Q: An isoleucine sits in a loop at the centre of this site. What protein carries it?

A: The target, a Cas6 C-terminal domain-containing protein from Clostridioides difficile. The structures and binding effects here are all computed estimates, which only experiments could confirm.

Q: The target sequence is: MSRIKVSLVKESDIDSEEVVFNTLSPICIKDDIGKFLDIDSDNYVGELNYITDMVLKNYRGYGLKKELKFENISLKKIVVKEPMREFKQITNREYQFVNSYRGKFILRGDSEDLNDIYRLGIGFKRGQGFGNIEAVSGR

The starting nanobody is: QVQLQESGGGLVQAGGSLRLSCAASGSISSDYEITWYRQAPGKQREWVATMNDDGKKSYASSVEGRFTLSRDNAKNTVYLQMNSLKPEDTAVYYCNLEDGGRNYWGQGTQVTVSS

The predicted pose of the binder on its target:
């Protein structure tokens, strides 16, 4: 994973309501029935807002200050195959397939929210290495 | 190795136009991504526009409708046409080229918009 050389960019603080993020690991968004969504699904942005709101509530005690707007710049689909021993015993499958995406995207929203999202990562499975991001323009 | 040459900056009055060029030399694929950034004195670097490897163009809200990306594949050059320029557009403009996960930066070109 390459990172933009940043001798001219401060990456520790976000003070903008529009930030370009680059994925350091794939991002995935899951709906209420457990389906990992394709980015062109009608409910992708809604589910992104839902999980982000819950993550922020757990982190700081309150959710999004305003709804996130999402724009795809250069995201490419990656299907991640995960071994699942407990999942195998229940479903007779040894693996779970996770529709996910890597690349650049824009989030528009409250600068405080974007700053915390930058620190926490985005989407589902963050504890399993998904959803790590870096800010390309918003520091 | 890949080198980027930015050009087209200068002094222009508000309402005027400039065309910035980002010319790449060296061995690059046909599937590169170009991003323009800008940085005004005392401010953080700001994303301006991206042309991804499929040719999709994305613009910052502050420039949408005024700035236009285009590409000349024969010259490995991407252009940023800047119309209806405002004093707030005054900055050093940088291009970044991403090819196969590798990133290359230009030296920057100054754009100054006088009122």
């Amino acid at each position: 994973m390459s990172r933009i050389k940043v001798s001219l960019v401060k990456e520790s603080d976000i003070d903008s309501e529009e930030v370009v993020f680059n994925t350091l690991s794939p991002i995935c968004i899951k709906d209420d029935i457990g389906k990992f969504l394709d980015i062109d699904s009608d409910n992708y942005v809604g589910e992104l807002n839902y999980i982000t709101d819950m993550v922020l509530k757990n982190y700081r005690g309150y959710g999004l200050k305003k709804e996130l707007k999402f724009e795809n710049i250069s995201l490419k689909k990656i299907v991640v195959k995960e071994p699942m021993r407990e999942f195998k015993q229940i479903t007779n499958r040894e693996y779970q397939f996770v529709n996910s995406y890597r690349g650049k995207f824009i989030l528009r929203g409250d600068s405080e929210d974007l700053n915390d999202i930058y620190r926490l990562g985005i989407g589902f499975k963050r504890g399993q290495g998904f959803g790590n991001i870096e800010a390309v323009s918003g520091r | 190795q890949v080198q980027l040459q930015e050009s087209g900056g200068g002094l222009v009055q508000a309402g005027g136009s400039l065309r910035l060029s980002c010319a790449a030399s060296g061995s690059i694929s046909s599937d590169y991504e170009i991003t323009w950034y800008r940085q005004a004195p005392g401010k953080q670097r700001e994303w301006v526009a991206t042309m991804n490897d499929d040719g999709k163009k994305s613009y910052a809200s502050s420039v949408e409708g005024r700035f236009t990306l285009s590409r000349d594949n024969a010259k490995n050059t991407v252009y940023l046409q800047m119309n209806s320029l405002k004093p707030e557009d005054t900055a050093v403009y940088y291009c970044n080229l991403e090819d196969g996960g590798r990133n290359y930066w230009g030296q920057g070109t100054q754009v100054t918009v006088s009122s």

Numbering runs sequentially along each chain, and the best design so far is the baseline.

Take aspartate in place of Asn52, serine in place of Asp54 and histidine in place of Lys56, all in the binder's CDR2. Asn52 and Lys56 hydrogen-bond to the target backbone at Ile73 and Asn72 respectively, while Asp54 pairs with target Lys76. What happens to affinity?

A: Predicted affinity falls sharply, and no reliable binding pose emerges. Disturbing both backbone bonds may be responsible, but the three effects cannot be separated.

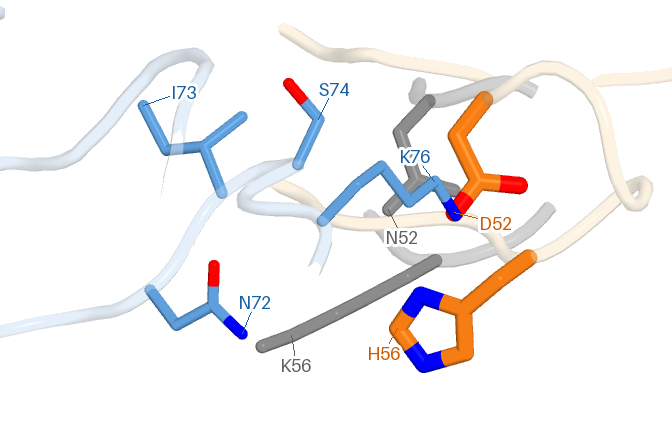
Aspartate replaces Asn52 and histidine replaces Lys56 near target Asn72, Ile73, Ser74 and Lys76, with old side chains gray, new ones orange and target residues blue. Each close-up shows one of several predicted models, with close polar atoms joined by dashes; the text counts only contacts that most of the models share.

Q: Next come leucine in place of Asp53, threonine in place of Asp54 and glutamine in place of Gly101. Both aspartates form salt bridges with target Lys76; the CDR3 glycine has no lasting contact. How is the favourability of binding affected?

A: It is predicted to stay about level, so the baseline stands. The pose shifts, and none of the new residues holds a contact, suggesting that the Lys76 bridges are dispensable.

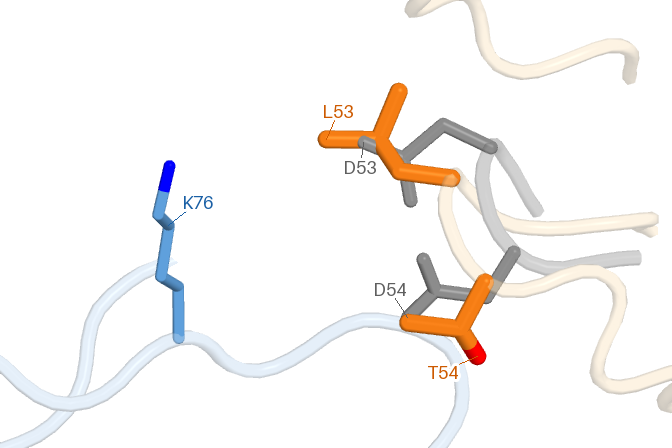
Leucine and threonine replace Asp53 and Asp54 near target Lys76.

Q: Does glutamate in place of Asp53, with tryptophan in place of Ser58, weaken or strengthen binding? Asp53 pairs with target Lys76, and CDR2's Ser58 only grazes target Glu71, Asn72 and Ile73.

A: It strengthens predicted binding, and this becomes the baseline. Glu53 keeps the bridge, while Trp58 lies against all three residues and target Ile106. The pose shifts: binder Tyr59 gains a backbone hydrogen bond to target Arg108, and binder Glu33 loses its bridge to target Lys104. The broad ring probably helps by covering surface that serine cannot, though neither substitution appears alone.

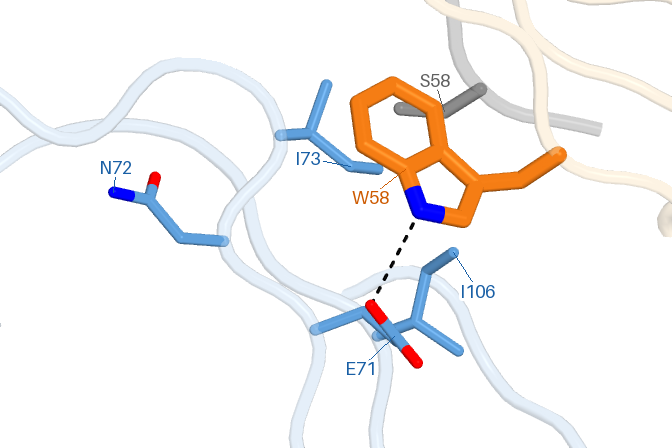
Tryptophan replaces Ser58 beside target Glu71, Asn72, Ile73 and Ile106.

Q: True or false: serine in place of Glu53 and proline in place of Trp58, which hold that Lys76 bridge and that four-residue patch, would outperform the baseline.

A: False; the design is predicted to do far worse, with no dependable pose. Proline lacks the ring's reach and may distort the backbone.

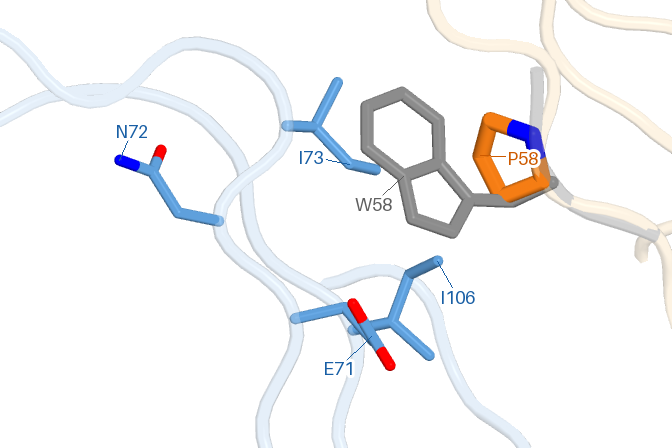
Proline replaces Trp58, overlaid on the baseline pose near target Glu71, Asn72, Ile73 and Ile106.

Q: Would serine in place of Tyr59 and aspartate in place of Asn103 compromise the hold? Tyr59 bonds to target Arg108 through its backbone, and CDR3's Asn103 brushes target Lys104.

A: Yes, the modelled hold loosens. Ser59 keeps the backbone bond and Asp103 gains a salt bridge to Lys104, so the contacts do not explain the decline.

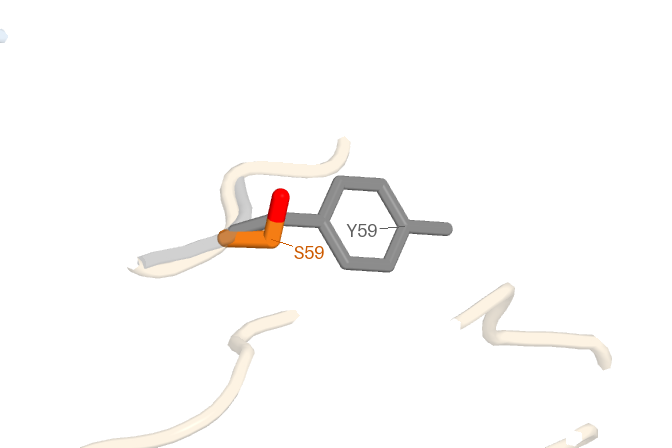
Serine replaces Tyr59, with no target residue near enough to draw.

Q: Assess whether aspartate in place of Glu53 and aspartate in place of Asn96 damage binding. Glu53 bridges to target Lys76, and CDR3's Asn96 grazes target Lys104.

A: They do; predicted binding suffers. Asp53 hardly reaches Lys76 and Asp96 merely skims target Val136, although binder Glu33 regains its Lys104 bridge. An unpaired charge beside a hydrophobic valine may be costly.

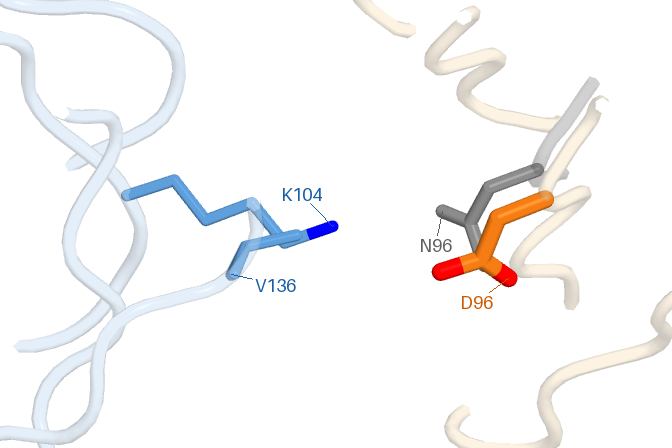
Aspartate replaces Asn96 near target Lys104 and Val136.

Q: What happens to affinity with arginine in place of Thr50 and valine in place of Tyr59? CDR2's Thr50 rests on target Ile73, and Tyr59 makes the backbone bond to target Arg108.

A: Computed affinity drops steeply, leaving no trustworthy pose. A long, charged arginine plausibly fits poorly against isoleucine, and losing the tyrosine may contribute.

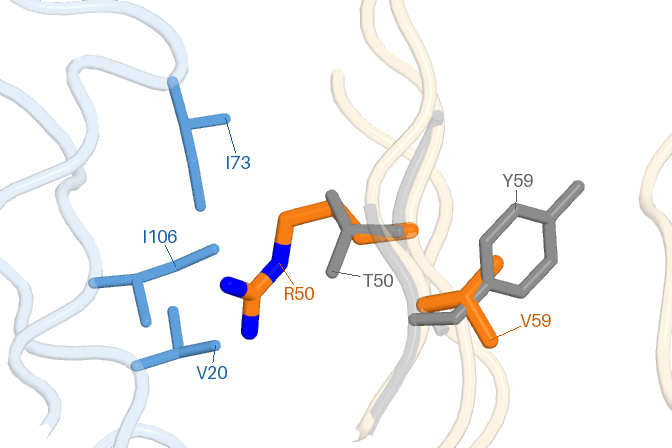
Arginine and valine replace Thr50 and Tyr59, overlaid on the baseline pose near target Val20, Ile73 and Ile106.

Q: Consider tryptophan in place of Glu33, serine in place of Thr50 and aspartate in place of Asn103. CDR1's Glu33 hydrogen-bonds to target Ser74, Thr50 meets target Ile73, and Asn103 brushes target Lys104. How does favourability change?

A: It goes far down in the prediction, and the pose is uncertain. Tryptophan may crowd a polar spot, while serine lacks threonine's methyl group for packing.

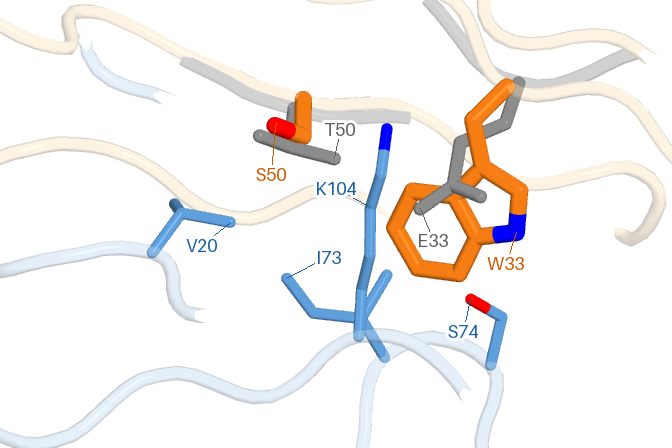
Tryptophan and serine replace Glu33 and Thr50, overlaid on the baseline pose near target Val20, Ile73, Ser74 and Lys104.

Q: Do leucine in place of Asn52, arginine in place of Glu98 and aspartate in place of Asn103 weaken or strengthen binding? Asn52 bonds to the backbone of target Ile73; CDR3's Glu98 pairs with target Lys104, which Asn103 grazes.

A: They greatly weaken predicted binding. Leu52 touches target Ser74, but its side chain cannot hydrogen-bond. Arg98 turns to target Asn22 and Glu134, bridging to the latter, while Asp103 sits near that same negative charge. Lost pairings and repulsion probably outweigh the new bridges.

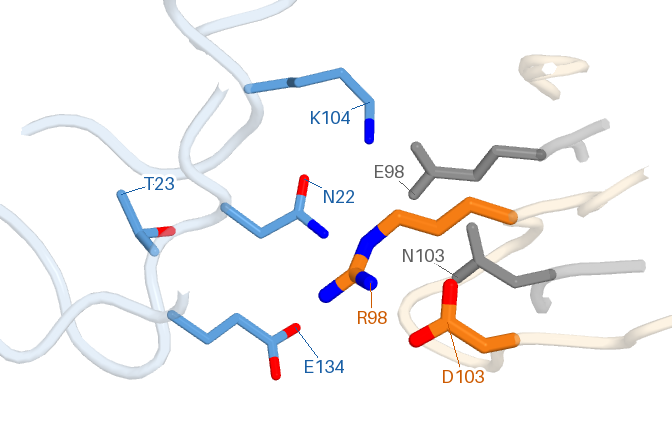
Arginine and aspartate replace Glu98 and Asn103 near target Asn22, Thr23, Lys104 and Glu134.

Q: True or false: aspartate in place of Glu53 and alanine in place of Trp58 would beat the baseline. The old residues contact target Lys76 and the patch around target Ile73, respectively.

A: False; predicted binding is much poorer, without a convincing pose. Alanine presumably leaves the patch uncovered.

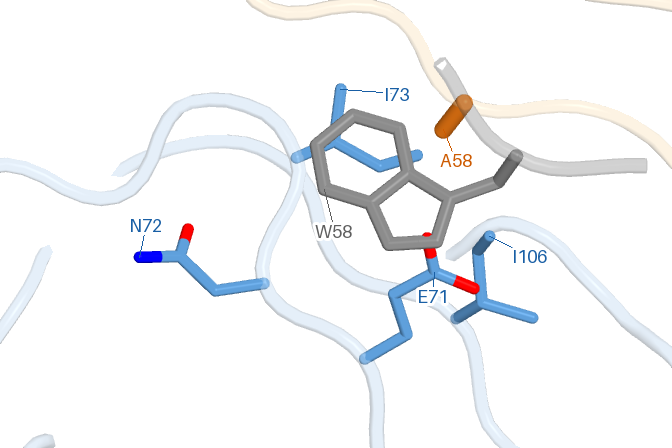
Alanine replaces Trp58 near target Glu71, Asn72, Ile73 and Ile106.

Q: Would aspartate in place of Glu53, tyrosine in place of Trp58 and alanine in place of Gly100 compromise the hold? The first two meet that same lysine and patch; CDR3's Gly100 has no stable partner.

A: Yes, severely, according to the prediction. Yet Asp53 keeps the bridge, Tyr58 packs against target Glu71, Ile73 and Ile106 and bonds to Asn72's backbone, and Ala100 stays free. Binder Thr50 loses touch with Ile73, but the contacts explain little of so large a drop.

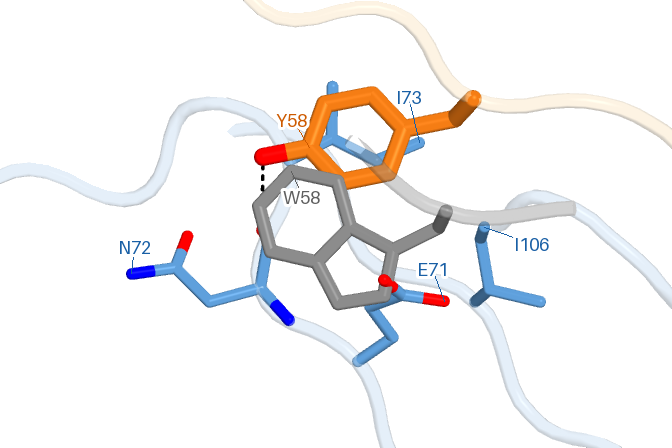
Tyrosine replaces Trp58 beside target Glu71, Asn72, Ile73 and Ile106.

Q: Assess whether serine in place of Glu53, proline in place of Lys57 and proline in place of Trp58 damage binding. Lys57 has no persistent contact; the others hold target Lys76 and the Ile73 patch.

A: They do; modelled binding suffers badly, and no credible pose appears. Besides removing the aromatic ring, adjacent prolines may bend CDR2 out of shape.

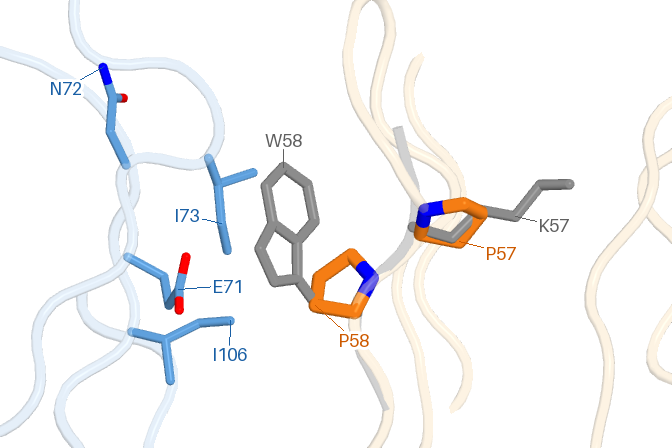
Prolines replace Lys57 and Trp58, overlaid on the baseline pose near target Glu71, Asn72, Ile73 and Ile106.

Q: What happens to affinity with threonine in place of Ile34, lysine in place of Glu53 and alanine in place of Trp58? CDR1's Ile34 makes no regular contact, Glu53 pairs with target Lys76, and Trp58 covers the patch.

A: Predicted affinity falls a long way. Thr34 stays off the target, Lys53 sits near the like-charged Lys76, and Ala58 only skims target Glu71 and Ile106. Lost packing or repulsion could be responsible.

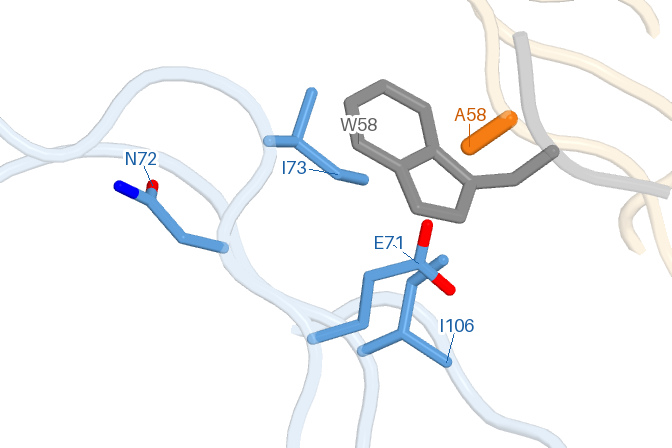
Alanine replaces Trp58 near target Glu71, Asn72, Ile73 and Ile106.

Q: How is favourability affected by glutamate in place of Thr50, glutamine in place of Tyr59 and aspartate in place of Glu98? The old residues contact target Ile73, Arg108 and Lys104, respectively.

A: Its computed value goes down heavily, with no reliable pose. Burying glutamate against isoleucine is a plausible cause, though the tyrosine is gone too.

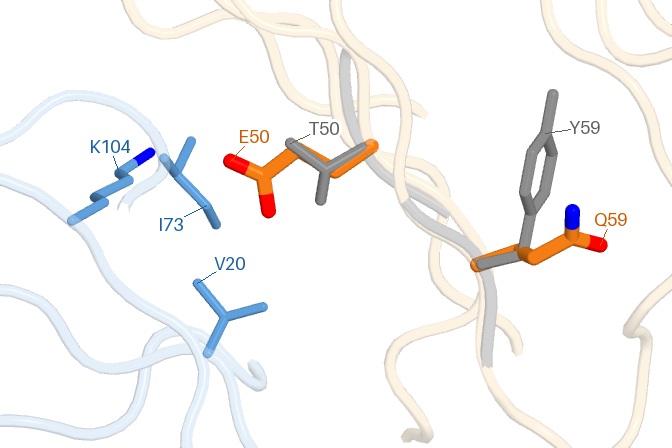
Glutamate and glutamine replace Thr50 and Tyr59, overlaid on the baseline pose near target Val20, Ile73 and Lys104.

Q: Do threonine in place of Ile34, lysine in place of Glu53 and aspartate in place of Glu98 weaken or strengthen binding? Ile34 has no steady partner, and the glutamates pair with target Lys76 and Lys104, respectively.

A: They strengthen predicted binding, giving a new baseline. Thr34 and Lys53 make no lasting contact. Asp98 keeps the Lys104 bridge, binder Glu33 joins it, and binder Arg45 bonds to the backbone of target Ser137. The shorter acid may let both carboxylates share the lysine, though credit cannot be assigned. Since Thr34 and Lys53 are tolerated here, their earlier poor showing probably reflects Ala58.

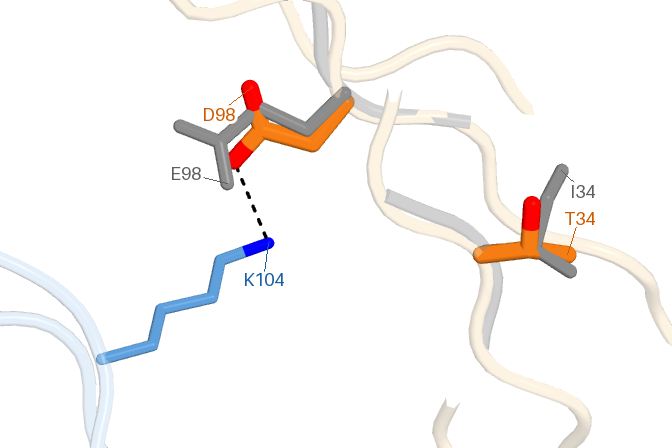
Aspartate and threonine replace Glu98 and Ile34, shown with target Lys104.

Q: Which design is best overall?

A: That one, carrying Thr34, Lys53, Trp58 and Asp98. It is predicted to bind far better than the start, with moderate confidence in its interface.

Its sequence is: QVQLQESGGGLVQAGGSLRLSCAASGSISSDYETTWYRQAPGKQREWVATMNKDGKKWYASSVEGRFTLSRDNAKNTVYLQMNSLKPEDTAVYYCNLDDGGRNYWGQGTQVTVSS

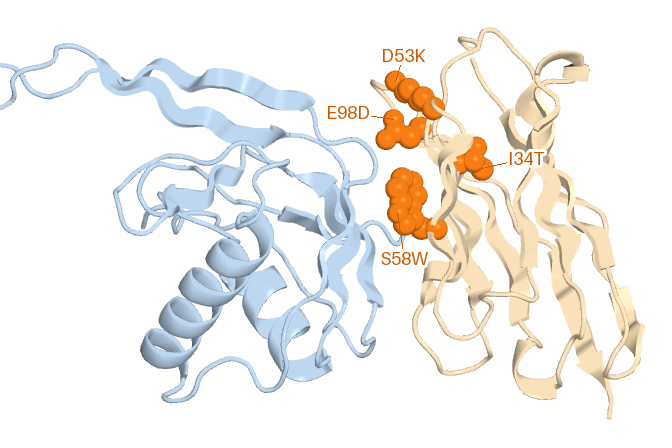
The final complex shows the target in pale blue, the binder in pale orange and side chains differing from the start as orange spheres.

Q: What does this target want from a binder?

A: The predictions favor tryptophan at binder position 58, spread across target Glu71, Asn72, Ile73 and Ile106. They favor compact Thr50 against target Ile73, Asn52 bonding to its backbone, Tyr59 retained, and acids at 33 and 98 around target Lys104. Binder framework residues supply the rest: Trp47 on target Val20 and Ile106, Ser61 on target Glu18, and Tyr37, Arg45 and Trp105 along the target's tail. A bridge to target Lys76 looks optional.

Although every design combines substitutions, the predictions argue against smaller residues at binder position 58, charge at 50, replacing Asn52 or Tyr59, arginine at 98, and extra acids at 96 or 103.